Editing a nanobody against an Lrp/AsnC family regulator

The target is an Lrp/AsnC family transcriptional regulator from Bacillota. Its site runs along a helix, through the following loop and onto a strand. The binder is a nanobody of 119 residues. The structures and binding effects described here may be plausible, but all are computed and none is measured.

Target sequence: MRSLRGVGFLRQEILKVLEGDSRLTPAQIAVMLGTTEEAVQKEIERLENEGVIVGYSTLIDWEKTDRELVTANIAVKVTPQRGHGFDQTALRIAEFPEVDAVFLVSGDFDLLVMVEGATIKDIARFVATKLAVMDSVESCTTHFVLKKFKQNGRIFERQNGDERPNILL

Starting binder sequence: QVQLQESGGGLVQPGGSLRLSCAASGFEQDVLIDSWVRQAPGEGREWVSSIDVDDGTTYYADSVKGRFTIARDNVKNTLYLLMDSLKSDDTAVYYCARVDNVLTLWFSWGQGTQVTVSS

Numbering is sequential along each chain and follows no antibody scheme. Every residue numbered 120 or higher is the target's. Each mutant is made from the working design, the best so far, and compared with it.

The first mutant carries D34E, in CDR1. In the modelled complex, it binds about as favorably as the starting design. Neither aspartate nor the longer glutamate holds a steady contact with the target, which may explain the indifference. Binder D54 picks up a contact with target K121, to no evident benefit. The edit is not kept.

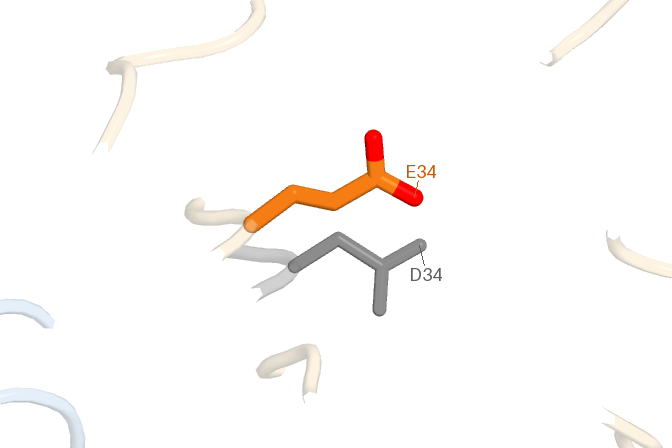
D34E, with the old side chain gray and the new one orange; target residues, blue in the close-ups, are too distant to be drawn here. These views use one predicted model apiece and draw its polar contacts as dashes; the description keeps to bonds found in a majority of the models.

If L32K in CDR1 and V102Q in CDR3 are applied together, binding is predicted to go down. Binder L32 rests against target A124, while V102 only grazes T142. The mutant cannot be placed reliably, so its contacts are unknown. A charged lysine may be a poor partner for alanine's methyl group, but either edit could be responsible. Both are dropped.

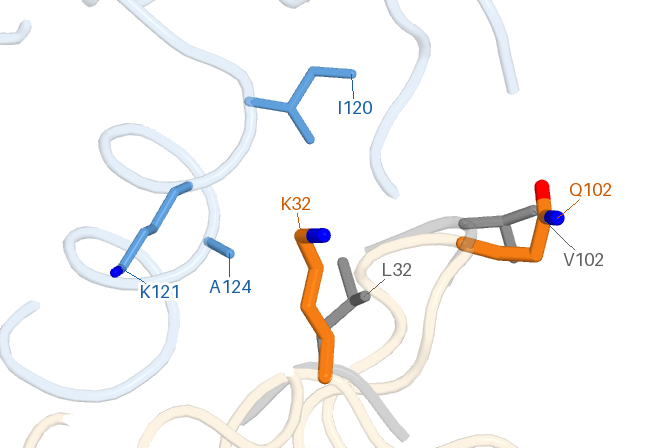
L32K and V102Q, with target I120, K121 and A124.

Predicted binding after Y59F, in CDR2, remains comparable. The tyrosine lies against target R125 and hydrogen-bonds to it. Phenylalanine retains the ring without the hydroxyl, so that bond seems to be worth little, although the mutant's position on the target is too uncertain to confirm this. Y59 stays.

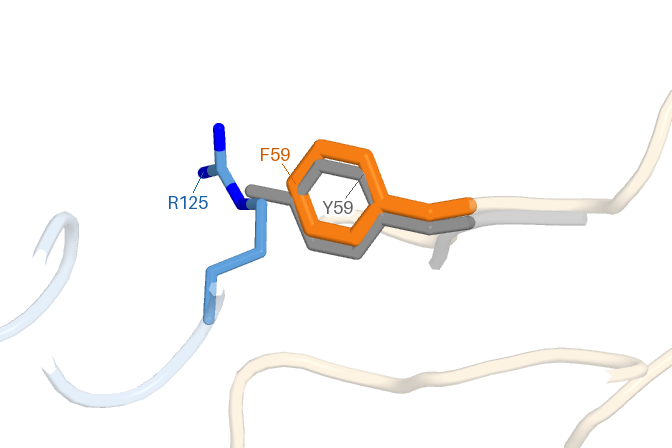
Y59F beside target R125.

A mutant pairing L32Y in CDR1 with L105D in CDR3 is computed to bind less favorably than the working design. Binder L32 touches target A124, and L105 sits among V127, A132 and C140. No dependable structure emerges for the mutant. Putting a carboxylate among those nonpolar side chains is probably costly, though its effect cannot be separated from the tyrosine's. Neither edit is kept.

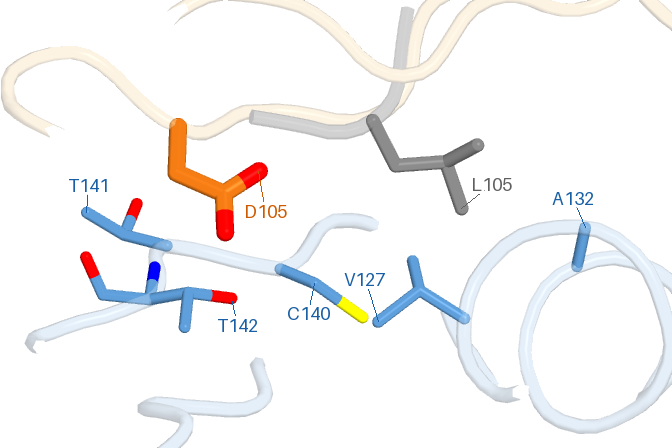
L105D laid onto the earlier design's pose, with target V127, A132, C140, T141 and T142.

If I33L is made in CDR1, binding is expected to fall. The isoleucine contacts A124 and A128 on the target helix. Leucine is equally large but branches farther from the backbone, and may fit these small residues less well. That remains a guess, since the mutant's contacts are unresolved. I33 stays.

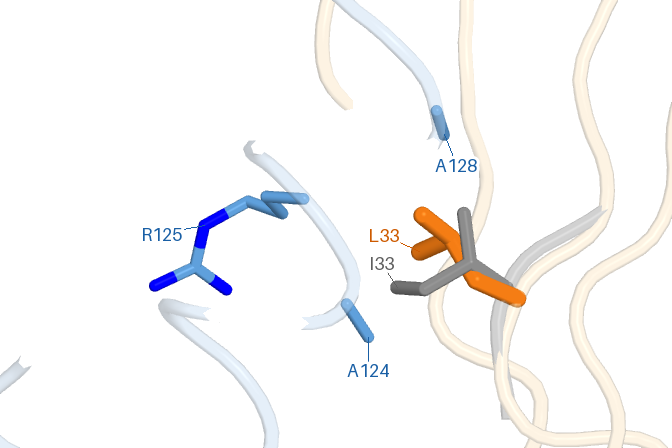
I33L, with target A124, R125 and A128.

Modelled binding after V102P, in CDR3, improves. The valine only brushes target T142, and the proline makes similarly faint contact with I120, F144, L168 and L169. These contacts hardly explain the gain. Proline restricts the backbone and may hold CDR3 in a shape that suits the site. V102P enters the working design.

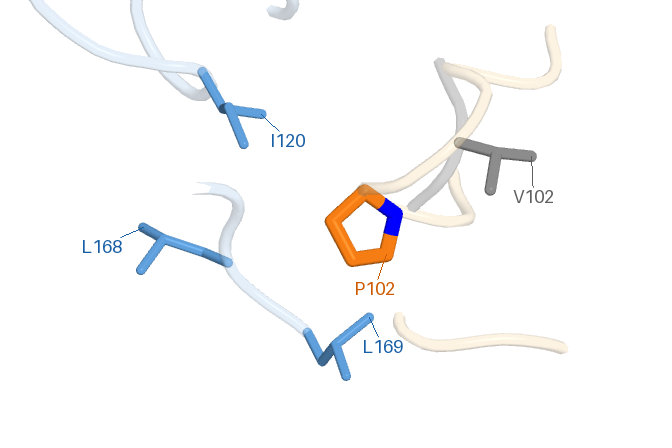
V102P, with target I120, L168 and L169.

In the computed complex, the CDR2 mutant D52F binds more favorably than the working design. The aspartate forms a salt bridge with target K121. Phenylalanine gives that up but still lies against the lysine, while binder L32 loses its packing on A124. The ring plausibly suits the long hydrocarbon stem of K121, and binder D54 and D55 remain available to pair with the charged tip. D52F is carried forward.

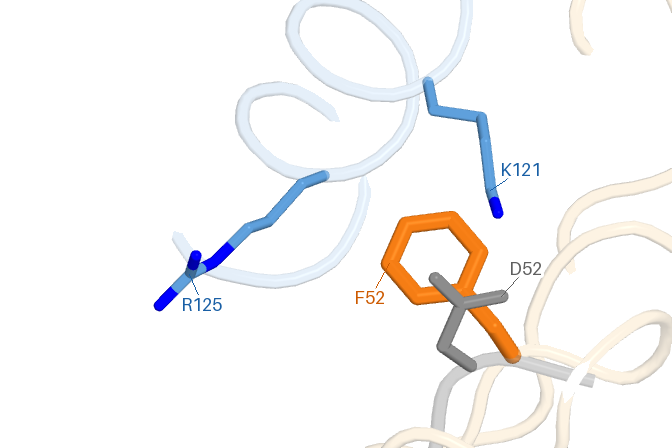
D52F, with target K121 and R125.

If F52L is then applied at the same position, binding is predicted to drop sharply. Where phenylalanine rests on target K121, leucine has no lasting contact with the target. Being hydrophobic is apparently not enough here, and the reach or flat face of the ring may be what counts. F52 stays.

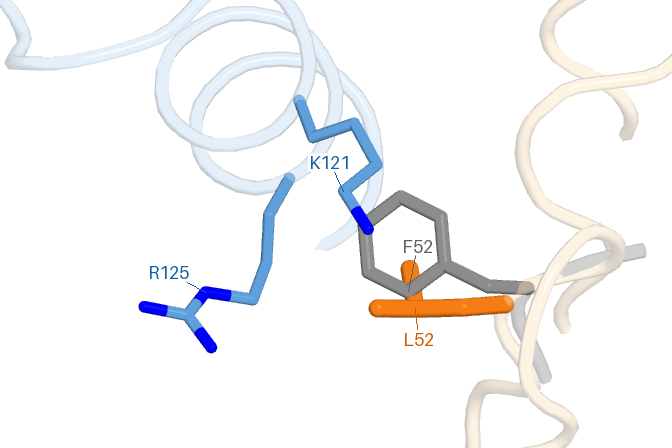
F52L, with target K121 and R125.

Computed binding after W106E, in CDR3, improves. The tryptophan has no steady partner on the target, whereas glutamate hydrogen-bonds to T141 on the strand. Its neighbors also engage: binder T104 gains packing on T141 and a backbone hydrogen bond to T142, and L105 picks up V127, though V99 draws away from A128. A polar group that can accept a bond from threonine seems to help seat CDR3 along the strand. W106E is kept.

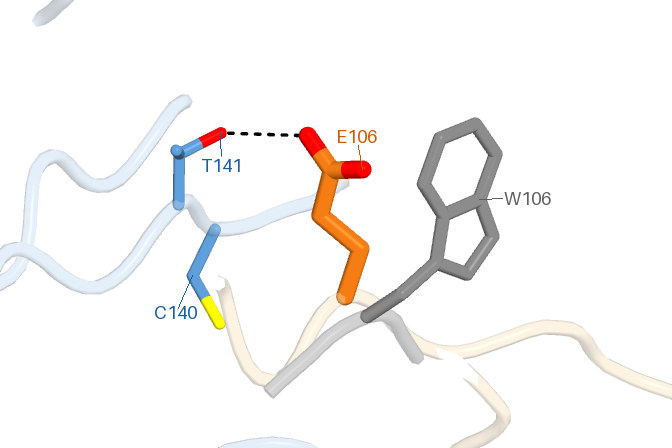
W106E, with target C140 and T141.

In the modelled complex, the CDR3 mutant T104E binds less favorably than the working design. Glutamate preserves the threonine's contact with target T141 and its backbone hydrogen bonding to T142. Binder V99, L103 and F107 even gain contacts with A128, F144 and V137, respectively, so the contacts do not explain the loss. Threonine may better support an extended backbone, or a second acid near binder E106 may be unwelcome. T104 stays.

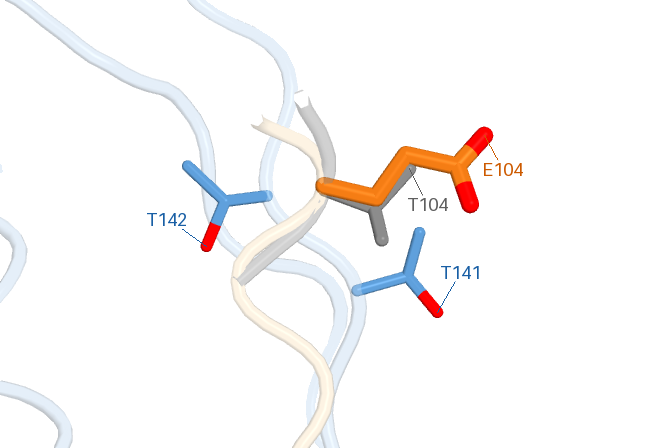
T104E, with target T141 and T142.

If I33F in CDR1 and F52V in CDR2 are applied together, binding is expected to go down steeply. At binder position 33, contact spreads from target A128 to A124 and R125 as well. V52 still touches K121, and framework R45 gains a hydrogen bond to the backbone of M134. Losing the ring at 52 is a likely cost, given F52L, but F33 could also crowd the helix. Both edits are dropped.

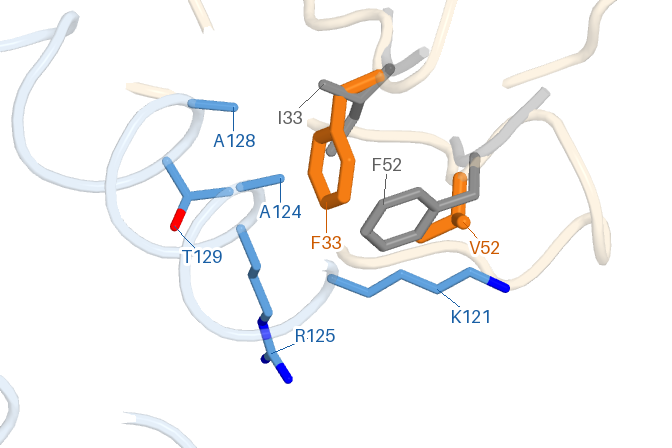
I33F and F52V, with target K121, A124, R125, A128 and T129.

Predicted binding after F52W in CDR2 and T104N in CDR3 deteriorates greatly. Tryptophan reaches beyond target K121 to A124 and R125, and asparagine retains the threonine's contacts with T141 and T142. Binder V99 regains A128, but L105 loses V127 and E106 loses its hydrogen bond to T141. The larger ring may shift the binder, or asparagine may unsettle CDR3; this pair cannot distinguish the two. Neither edit is kept.

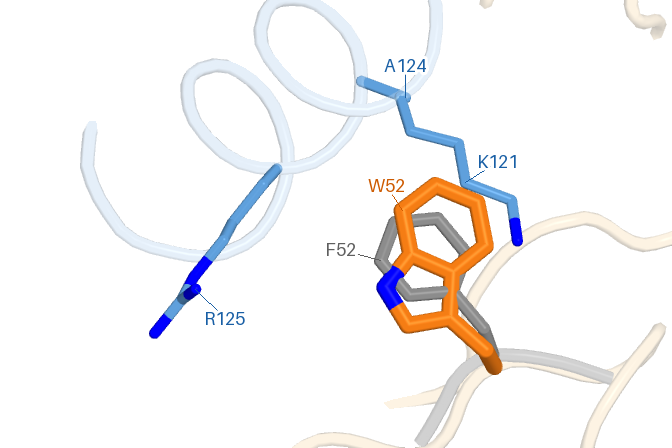
F52W, with target K121, A124 and R125.

The mutant with V99I and L105I, both in CDR3, is modelled as binding less favorably than the working design. In the working design, binder L105 now nestles between the target's helix and strand, against I123, A124, V127, T142 and F144. Isoleucine keeps only the strand residues, adding a bond between its backbone and that of T142. I99 firms up a marginal contact with A128, which binder F107 also reaches. Meanwhile, binder T104 loses part of its hold on the strand, and R45 gains a bond to M134 but loses its salt bridge with D135. Withdrawal of residue 105 from the helix is a plausible cause, though the edits are not tested apart. Both are dropped.

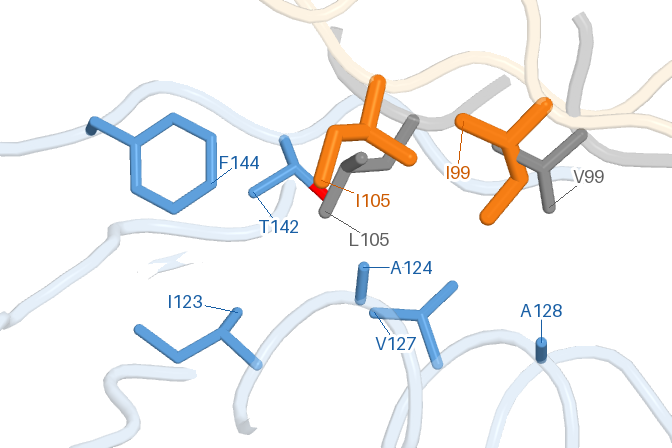
V99I and L105I, with target I123, A124, V127, A128, T142 and F144.

If E28T and L32F are applied in CDR1, binding is predicted to go up. Binder position 28 has no steady target contact before or after. At 32, leucine only skims target A124, and phenylalanine settles against it. Binder R45 gains hydrogen bonds to the backbone of V133, M134 and V137, while T104 loses its packing on T141 and F107 leaves S139 and C140. The ring may close a gap over the helix, but removing the charge at 28 could also contribute. Both edits are carried forward.

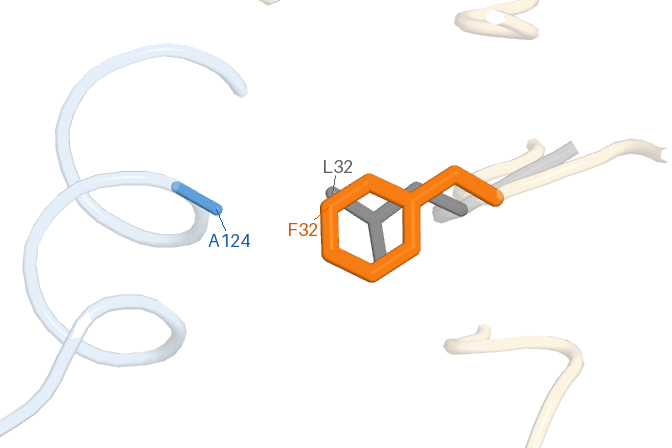
L32F beside target A124.

Computed binding after Y59I, in CDR2, remains comparable. Both tyrosine and isoleucine lie against target R125. Together with Y59F, this suggests that a sizeable nonpolar surface is enough here, with neither hydroxyl nor ring required. Y59 stays.

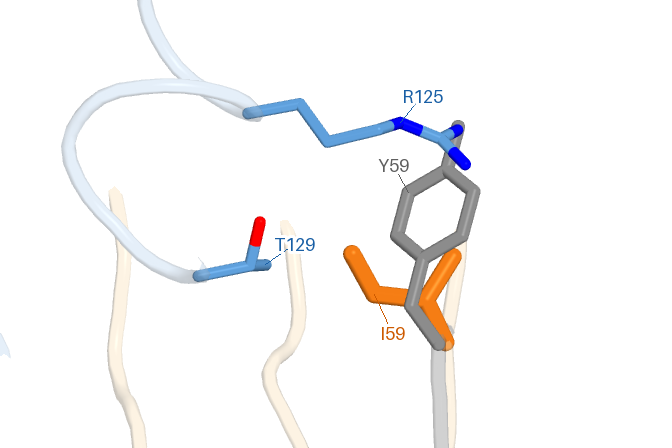
Y59I, with target R125 and T129.

The best design overall carries E28T, L32F, D52F, V102P and W106E. It is predicted to bind far better than the starting design, and its interface is modelled with confidence.

Final binder sequence: QVQLQESGGGLVQPGGSLRLSCAASGFTQDVFIDSWVRQAPGEGREWVSSIFVDDGTTYYADSVKGRFTIARDNVKNTLYLLMDSLKSDDTAVYYCARVDNPLTLEFSWGQGTQVTVSS

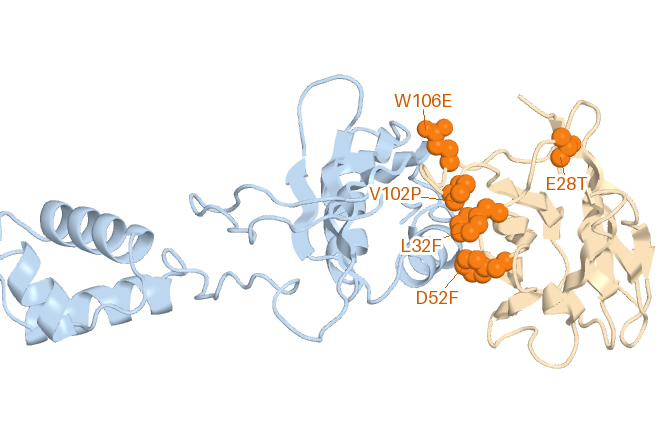
The whole final complex, with the target pale blue, the binder pale orange and the side chains that differ from the start as orange spheres.

Against this target, the predictions favor nonpolar cover for the helix. Binder F52 lies over K121, A124 and R125, with D54 and D55 pairing with the charge of K121. I33 covers A124 and A128, and F32, tested only alongside E28T, adds to the cover on A124. L105 spans helix and strand, and F107 meets V127, A128 and A132.

Along the target strand, they favor hydrogen bonds, from the backbone of binder T104 to T142 and from E106 to T141, with a proline at 102 that may shape CDR3. The target loop is held by the unedited framework, where V37 and W47 meet V133, and R45 bonds to the loop backbone and pairs with D135. Positions 34 and 59 tolerate the edits tried.

The predictions argue against leucine at 33 or 52 and glutamate at 104. Less certainly, because these edits came in pairs, they also disfavor valine or tryptophan at 52, lysine or tyrosine at 32, and aspartate or isoleucine at 105. Side-chain shape appears to matter even between close chemical relatives, and added contacts alone do not ensure better predicted binding.